Recognition of a basic, partly apolar surface on Cphy_2398 by an antibody Fv

A surface that mixes arginine and lysine with exposed apolar side chains poses an awkward chemical problem. Its charges are costly to bury without partners, while its hydrocarbon is best kept from water. Such a site, formed by helices, strands and loops, lay on the UPF0102 protein Cphy_2398 of Lachnoclostridium phytofermentans. Binding was never measured; every structure and outcome described here was a computed prediction.

Target sequence: MNKKVEGLTKETEAANYLSEQGYQILARNYRCRLGEIDIVARENGYLVFVEVKYRTNVEKGFPEEAITIQKQRRITNTAKYYLLVNRLPESTPCRFDVVVMLKEEIRLIKNAFDAYGS

Starting Fv: VH: EVQLVQSGAEVKKPGSSVKVSCKASGGSSGNIFISWVRQAPGQGLEWMGGIIPTLGITNYAQKFQGRVTITADESTSTAYMELSSLRSEDTAVYYCARTDVYDGDGILDSWGQGTLVTVSS VL: NFMLTQPHSVSESPGKTVTISCTRSSGLIDGDPVYWYQQRPGSAPTTVIYRNSERPSGVPDRFSGSIDSSSNSASLTISGLKTEDEADYYCQSNDFEIDRDVFGGGTKLTVL

The two are predicted to dock like this:
Amino acid sequence: MNKKVEGLTKETEAANYLSEQGYQILARNYRCRLGEIDIVARENGYLVFVEVKYRTNVEKGFPEEAITIQKQRRITNTAKYYLLVNRLPESTPCRFDVVVMLKEEIRLIKNAFDAYGS
Amino acid sequence: EVQLVQSGAEVKKPGSSVKVSCKASGGSSGNIFISWVRQAPGQGLEWMGGIIPTLGITNYAQKFQGRVTITADESTSTAYMELSSLRSEDTAVYYCARTDVYDGDGILDSWGQGTLVTVSS
Amino acid sequence: NFMLTQPHSVSESPGKTVTISCTRSSGLIDGDPVYWYQQRPGSAPTTVIYRNSERPSGVPDRFSGSIDSSSNSASLTISGLKTEDEADYYCQSNDFEIDRDVFGGGTKLTVL
Repeated sequence: MNKKVEGLTKETEAANYLSEQGYQILARNYRCRLGEIDIVARENGYLVFVEVKYRTNVEKGFPEEAITIQKQRRITNTAKYYLLVNRLPESTPCRFDVVVMLKEEIRLIKNAFDAYGS
Repeated sequence: EVQLVQSGAEVKKPGSSVKVSCKASGGSSGNIFISWVRQAPGQGLEWMGGIIPTLGITNYAQKFQGRVTITADESTSTAYMELSSLRSEDTAVYYCARTDVYDGDGILDSWGQGTLVTVSS
Repeated sequence: NFMLTQPHSVSESPGKTVTISCTRSSGLIDGDPVYWYQQRPGSAPTTVIYRNSERPSGVPDRFSGSIDSSSNSASLTISGLKTEDEADYYCQSNDFEIDRDVFGGGTKLTVL
């Protein structure tokens, strides 16, 4: 299968984990012309945009937690689009989280990066 | 129902620039993606880029990166496409098109009438 | 990135049914929505199908769209062909890896 099908499987695992952590899942594999967001959820009064990262090779240690500036801008722009089409104000409390998966271990990084302009 | 009205045909010399306008009427610029698509004589449709006016976010096809600039003026409900360093192969009809992207709403695609740009040596 | 391949031309008699294919070269056809546009000579395109199979208001129900995962293709089917259906037809989808719209090469429909 291609990388798209594999990514959907990992997203299901991440969504289940987030639900166990008290997140309310609103959308999975959200896509628009500006990019994609793996999971959109609500948690602790925030609208949360979640990136899922998966690694299979423990020899390299845990996957890199940082998201490139370019990726942060794409996720930020996609989140702005989500707010627009769902008629949510720009002042909506938002957060960007990362779920890192290494074999059987899952790490949740809340507020992994701040929103970038453009 | 939104109408898109484009500026008139232009004849340009190689090396110059052209700026085509696309004015929306009968609707708003919110929740809209404005695309620019061109069609050379006898050829198919070719996407050039687009803009979300309310967010000021643009993207461009790689082929046109560096030569195309897409802007919008929300006060006049007008989008613009400027293509620089014109060549004879840029002779085409240039279309703007609107995509309504409201979730759960029927997507209303509107196309402008097209603007013929002729680049003559 | 991917390409969308259409036949260059198709023809059929009035009253009959024609199907125009749109085959995606890489990635899954059902992973991204497919749109269909009709362009009559000298006119701007108009949308006849969006999101694989939906018809905009005013498009007759004899126009239908479908997806075939086994051939990785989309199809536009026009039943009860009329002479006014003679036009060029384009499929389109989005390539999110390169942030662009991808158009098929177009199919000239002739109604004989």

Numbering is sequential along each chain rather than by an antibody scheme. Antibody residues are marked heavy or light, and all others belong to the target.

In the starting design, the first baseline, heavy Ile52, Leu55 and Ile57 together covered target Leu34, Asn77, Lys80, Tyr81 and Leu84. Light Asp32 formed salt bridges with target Lys4 and Arg31, while target Arg33 met both heavy Phe33 and light Asp101. Each mutant was made from the best design so far and compared with that baseline.

1. Heavy Asn31→Arg, Phe33→Glu and Thr99→Ser, with light Leu28→Ser, left the modelled interaction about as strong as before. Heavy Glu33 added a salt bridge to target Arg33, but heavy Arg31 exchanged contact with target Leu84 for a place near the like charge of Arg87. Attraction and repulsion may have cancelled, and the baseline stood.

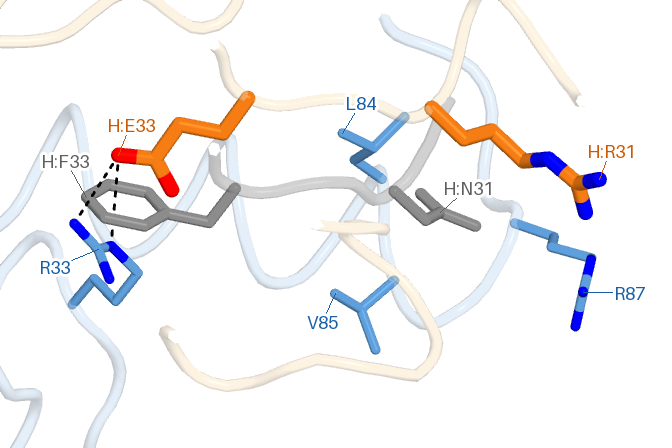
Heavy Phe33→Glu and Asn31→Arg beside target Arg33, Leu84 and Arg87, with old side chains gray, new ones orange and target residues blue. In every panel, a dashed line is a polar contact in that particular model; the text follows the consensus of the predictions, so the two can differ.

2. Heavy Val101→Leu, Tyr102→Leu and Gly104→His made no clear difference in silico and were dropped. Heavy Leu101 reached target Leu84 as well as Tyr81, and the heavy Leu102 backbone hydrogen-bonded to Arg87. However, the pose shifted and light Asp101 lost its salt bridge to target Arg33, perhaps offsetting these additions.

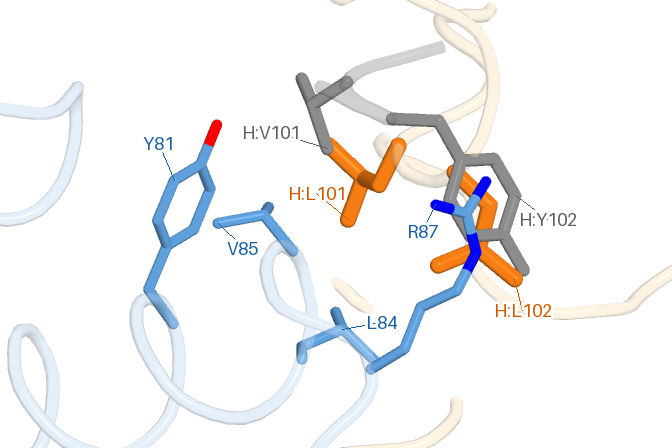
Heavy Val101→Leu and Tyr102→Leu near target Tyr81, Leu84 and Arg87, with the old binder laid onto the new pose.

3. With heavy Asn31→Arg and Gly104→His, the mutant roughly matched the baseline in silico. In a shifted pose, heavy Arg31 still lay against target Leu84, and heavy His104 reached Tyr81, which the glycine had not. The added contact brought no evident advantage, and neither change was kept.

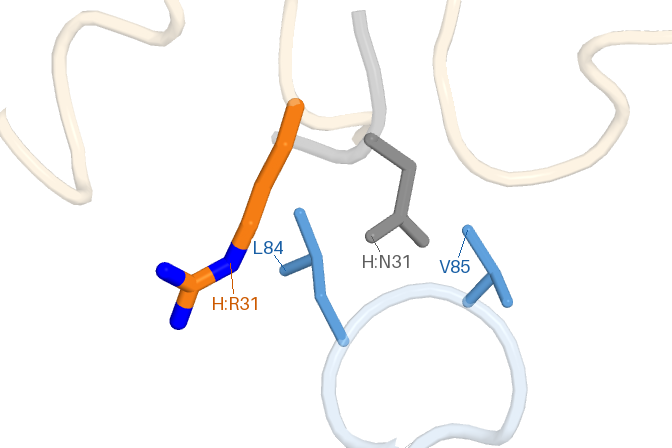
Heavy Asn31→Arg beside target Leu84 and Val85.

4. Heavy Asn31→Arg and Asp103→Leu, with light Gly31→Asp, strengthened the modelled interaction and became the baseline. Light Asp31 made a backbone hydrogen bond to target Arg31, which the glycine had only grazed. Heavy Arg31 sat near the like charge of target Arg87, and heavy position 103 had no steady partner before or after. An acid plausibly suited this basic edge of the site, although its effect was not isolated.

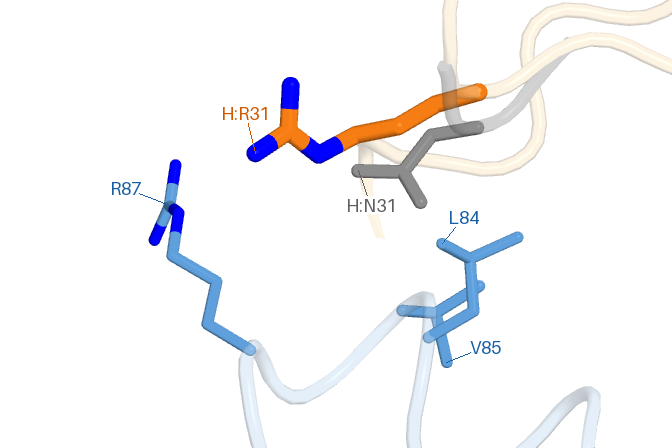
Heavy Asn31→Arg with target Leu84, Val85 and Arg87.

5. The mutant bearing heavy Gly104→His and light Phe96→Leu slightly outperformed the baseline in silico, and both changes were kept. Light Phe96 had touched target Cys32 and bonded through its backbone to Arg74; the leucine instead lay along Arg31, Arg33 and Gly35. It may have fitted that stretch better, though heavy His104 could have contributed despite lacking a steady contact.

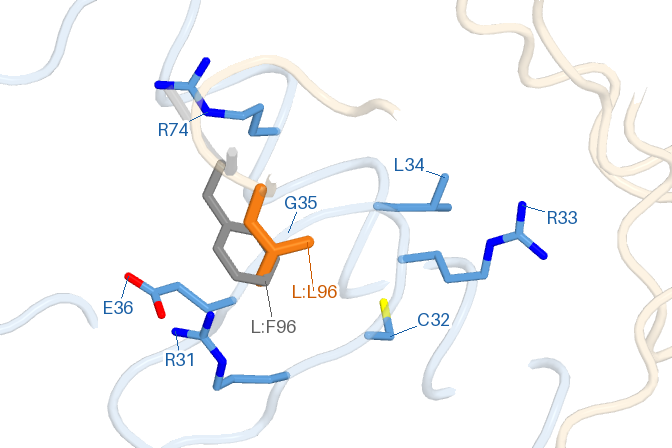
Light Phe96→Leu against target Arg31 through Glu36 and Arg74.

6. Light Asp31→Gln and Asn94→Glu had little net effect on the modelled interaction and were set aside. Light Glu94 gained a salt bridge to target Arg33, while light Gln31 gave up the pairing with target Lys4 and the backbone bond to Arg31. Charge pairing seemed merely to have moved across the site.

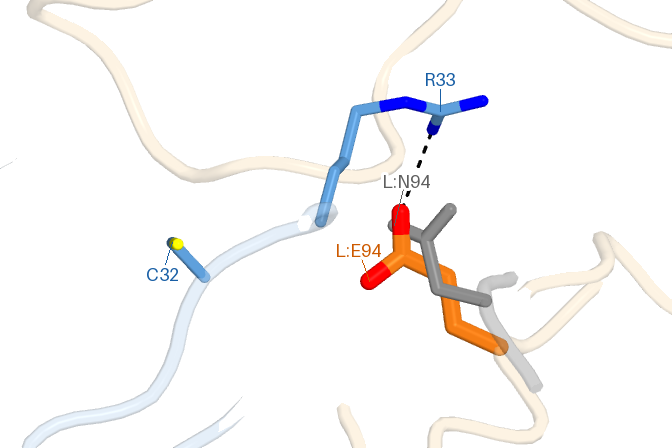
Light Asn94→Glu beside target Cys32 and Arg33.

7. After heavy Gly30→Arg, Val101→Leu, Tyr102→Leu and Gly106→Ala, the modelled interaction grew stronger, and all four were carried forward. The leucines preserved their predecessors' contacts with target Tyr81 and Val85, the alanine brushed Arg33, and the new arginine found no steady partner. The benefit may have been indirect, since heavy Thr54 now met target Leu84 and heavy Arg31 hydrogen-bonded to that residue's backbone.

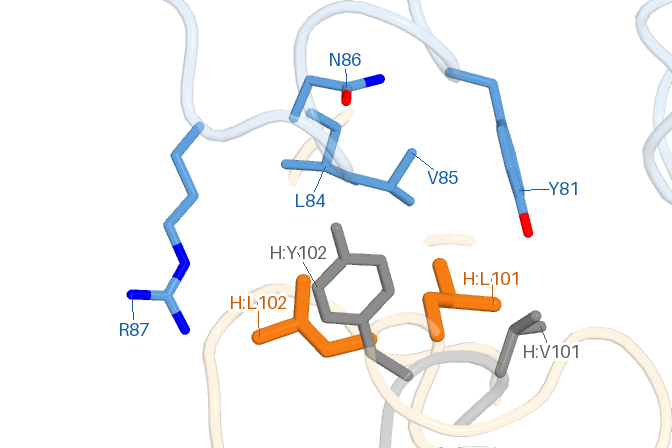
Heavy Val101→Leu and Tyr102→Leu near target Tyr81, Val85 and Arg87.

8. Light Glu97→Pro and Asp99→Leu performed on a par with the baseline in silico and were not adopted. Light Leu99 stayed against target Leu34 and replaced a salt bridge to Arg74 with packing, while the proline backbone accepted a hydrogen bond from Arg74. Elsewhere light Asp31 lost its pairing with target Lys4, a possible counterweight.

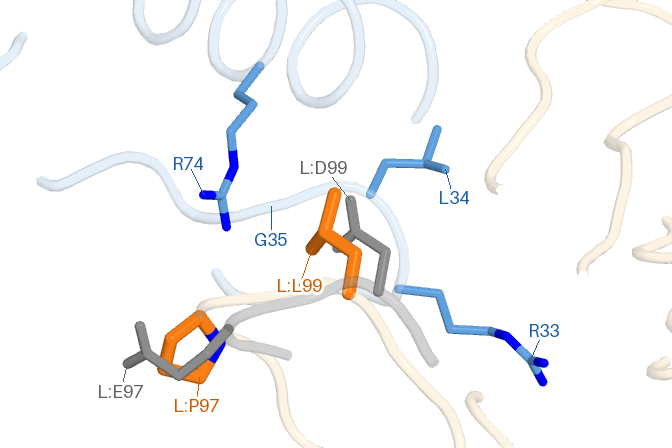
Light Asp99→Leu and Glu97→Pro with target Leu34 and Arg74.

9. Heavy Phe33→Tyr, Ile57→Gln, Leu101→Asp and Asp105→Tyr underperformed severely in silico and were rejected. No reliable pose emerged, so only the former contacts offered clues. Heavy Ile57 had covered target Leu34, Asn77 and Lys80, heavy Leu101 had rested on target Tyr81, and heavy Asp105 had hydrogen-bonded to target Arg33 and Tyr81. Polar groups at packing positions, or a ring in place of that small acid, could have been responsible.

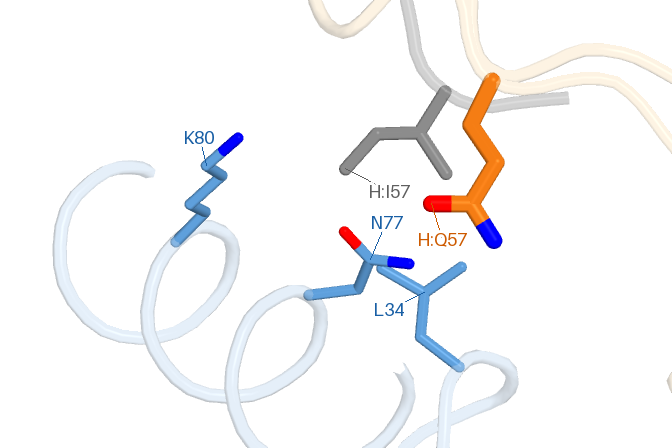
Heavy Ile57→Gln with target Leu34, Asn77 and Lys80.

10. Light Asp99→Leu alone made the modelled interaction slightly stronger and entered the baseline. The leucine again surrendered the salt bridge and packed against target Leu34 and Arg74. Because arginine offers a hydrocarbon stem as well as a charge, an apolar partner apparently served at least as well here. The proline in mutant 8 may have masked this small gain.

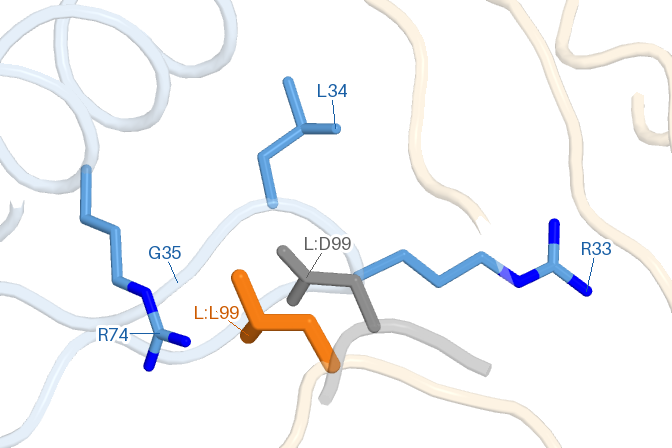
Light Asp99→Leu beside target Leu34 and Arg74.

11. Heavy Phe33→Glu, Ala106→Asp and Ile107→Val weakened the modelled interaction and were discarded. Heavy Glu33 formed a salt bridge with target Arg33, but heavy Asn59 and Thr99 lost their hydrogen bonds to that residue. Heavy Asp106 only skimmed the arginine and may have shed water without adequate compensation; heavy Val107 made no lasting contact.

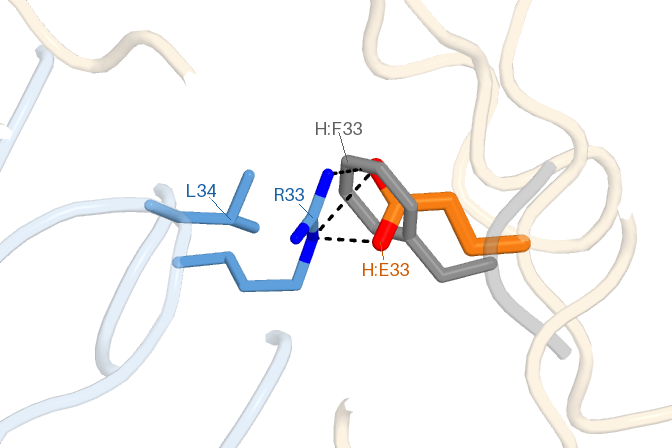
Heavy Phe33→Glu beside target Arg33 and Leu34.

12. Heavy Thr99→Ser, with light Leu96→Phe, Glu97→Pro and Leu99→Asp, underperformed in silico, leaving the baseline intact. The serine lost the threonine's hydrogen bond to target Arg33, and light positions 97 and 99 largely released target Arg74. Although the phenylalanine spread over target Arg31, Cys32 and Arg33, those losses probably weighed more.

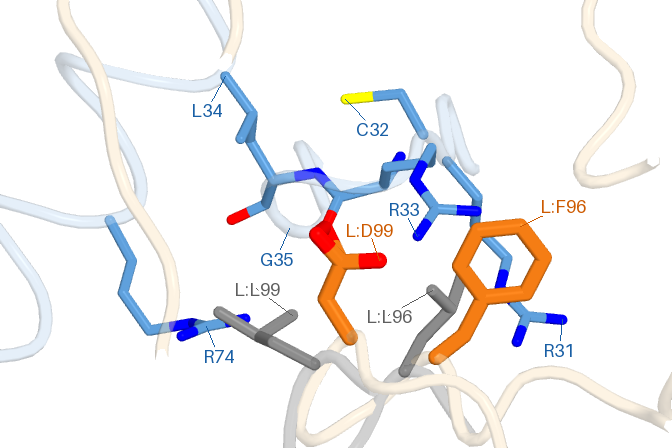
Light Leu96→Phe and Leu99→Asp along target Arg31 through Gly35 and Arg74.

13. With heavy Phe33→Val and light Asn94→Gln, the modelled interaction hardly changed, and neither was retained. Valine still packed against target Arg33, while glutamine, like asparagine, scarcely reached it. An aromatic ring therefore seemed dispensable at heavy position 33.

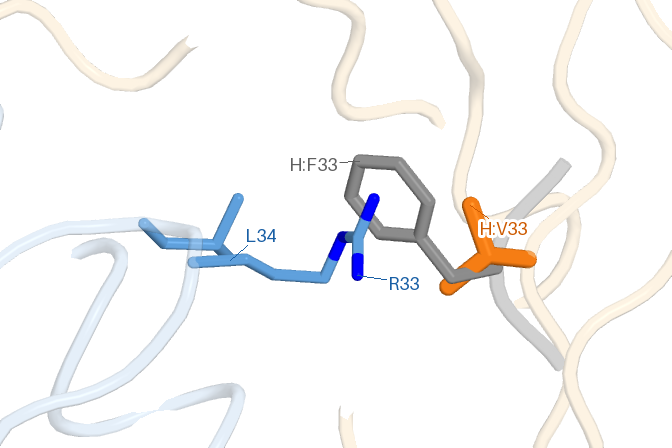
Heavy Phe33→Val beside target Arg33 and Leu34.

14. Heavy Phe33→Glu, Thr99→Ser and Leu102→Gly, with light Leu99→Ser, came out about level in silico, so the baseline held. The smaller residues relinquished a hydrogen bond to target Arg33 and packing on Arg87, Leu34 and Arg74. The new salt bridge from heavy Glu33 to target Arg33 may have helped make up the difference.

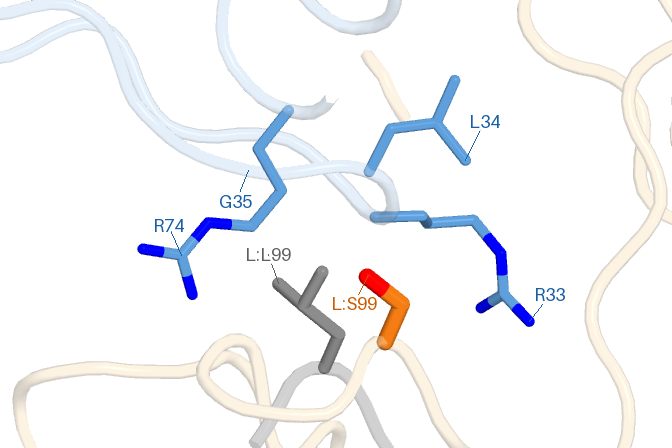
Light Leu99→Ser near target Arg33, Leu34 and Arg74.

15. Heavy Phe33→Trp and Ile52→Trp, with light Asp32→Tyr and Asn94→Gln, made the modelled interaction far weaker and were abandoned. The tryptophans touched more of the target, but the pose shifted and heavy Arg31 and Leu55 came away from target Leu84. Light Tyr32 could not sustain the salt bridge to target Arg31. Crowding and lost charge pairing were both plausible causes.

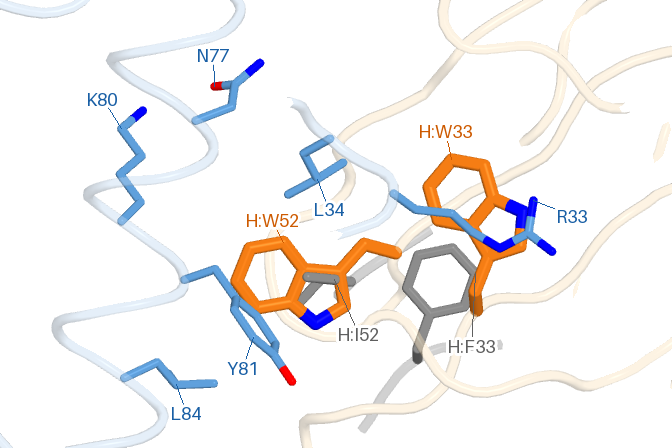
Heavy Ile52→Trp and Phe33→Trp with target Arg33, Leu34, Tyr81 and Leu84.

16. Light Asn94→Leu and Arg100→Glu outperformed the baseline in silico and replaced it. Light Leu94 settled against target Arg33, which the asparagine had only brushed. Light position 100 had no steady contact in either form, but reversing its charge may have eased long-range repulsion from this basic site. The two contributions could not be separated.

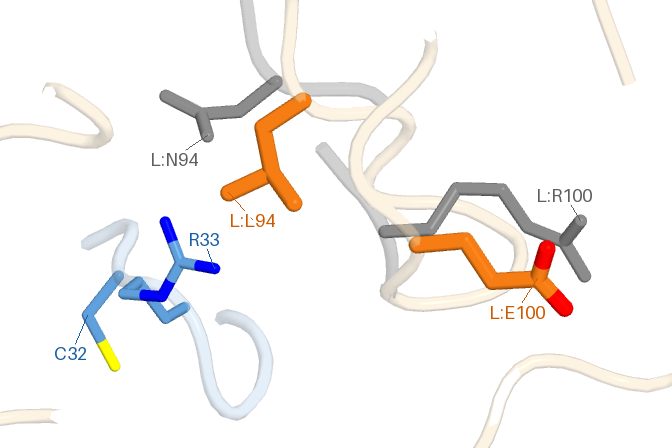
Light Asn94→Leu and Arg100→Glu with target Cys32 and Arg33.

17. Heavy Phe33→Glu, Thr99→Ala and Asp100→Val gave a stronger modelled interaction and were kept. Heavy Glu33 traded packing on target Arg33 for a salt bridge. Neither the alanine nor the valine engaged the target, yet heavy Leu103 now packed and hydrogen-bonded with target Tyr30, and the heavy Leu102 backbone bonded to target Tyr81. Since earlier mutants with this glutamate had not improved, a rearranged heavy CDR3 loop may have mattered.

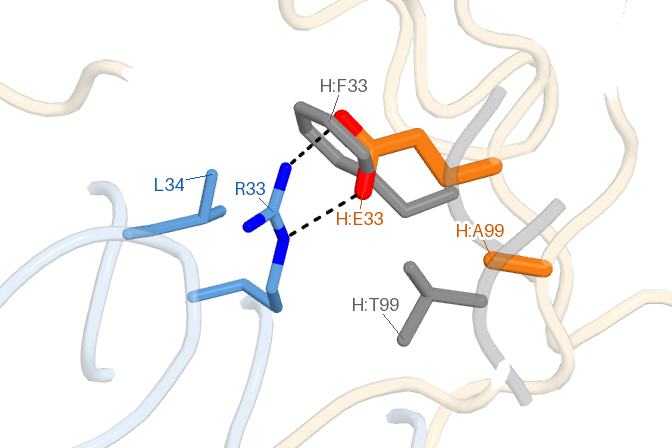
Heavy Phe33→Glu and Thr99→Ala with target Arg33 and Leu34.

18. The mutant with heavy Arg31→Met and Leu101→Trp and light Asp31→Ala underperformed by a wide margin in silico and was rejected. Heavy Trp101 covered target Tyr81, Leu84 and Val85, but its loop neighbours lost their bonds to Tyr30 and Tyr81. The methionine made no steady contact, and the alanine forfeited the salt bridge to target Lys4. The indole's wider reach apparently could not repay these losses.

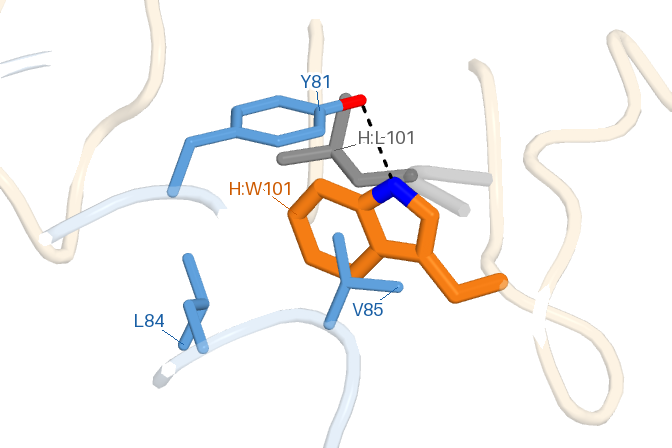
Heavy Leu101→Trp near target Tyr81, Leu84 and Val85, with the old binder laid onto the new pose.

The best design was mutant 17, which also carried the changes from mutants 4, 5, 7, 10 and 16. It far outperformed the starting Fv in silico, and its interface was predicted with confidence.

Final Fv: VH: EVQLVQSGAEVKKPGSSVKVSCKASGGSSRRIEISWVRQAPGQGLEWMGGIIPTLGITNYAQKFQGRVTITADESTSTAYMELSSLRSEDTAVYYCARAVLLLHDAILDSWGQGTLVTVSS VL: NFMLTQPHSVSESPGKTVTISCTRSSGLIDDDPVYWYQQRPGSAPTTVIYRNSERPSGVPDRFSGSIDSSSNSASLTISGLKTEDEADYYCQSLDLEILEDVFGGGTKLTVL

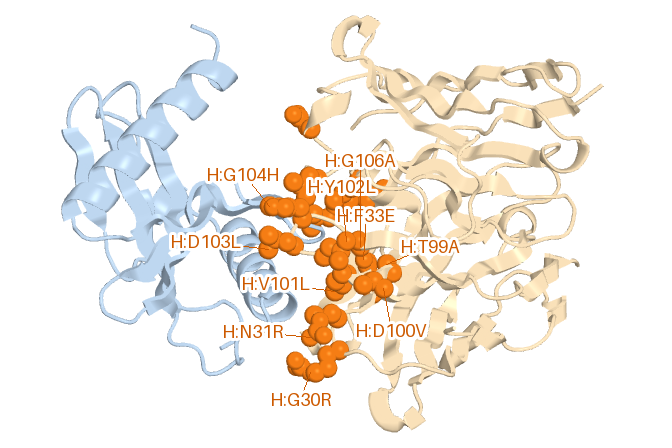
The whole final complex, with the target pale blue, the binder pale orange and side chains that differ from the start as orange spheres.

Overall, the predictions favored meeting the target's basic residues with both carboxylates and hydrocarbon. Target Arg33 was paired with heavy Glu33 and light Asp101 and flanked by heavy Ala106 and light Leu94. Light Asp31 and Asp32 answered target Lys4 and Arg31, respectively. Light Leu96 lay against target Arg31, and light Leu99, whose slight benefit was the only one isolated, against target Leu34 and Arg74.

On the apolar patch of target Leu34, Tyr81 and Leu84, the predictions favored medium-sized aliphatic side chains at heavy positions 52, 55, 57 and 101. They also favored a heavy CDR3 loop able to reach target Tyr30 and Tyr81 with its backbone. They disfavored combinations that put tryptophan at heavy 33, 52 or 101 while removing an acid at light 31 or 32, or that made heavy 57 and 101 polar while replacing heavy Asp105. An added salt bridge or broader local contact did not ensure a predicted gain, particularly when neighbouring contacts were lost.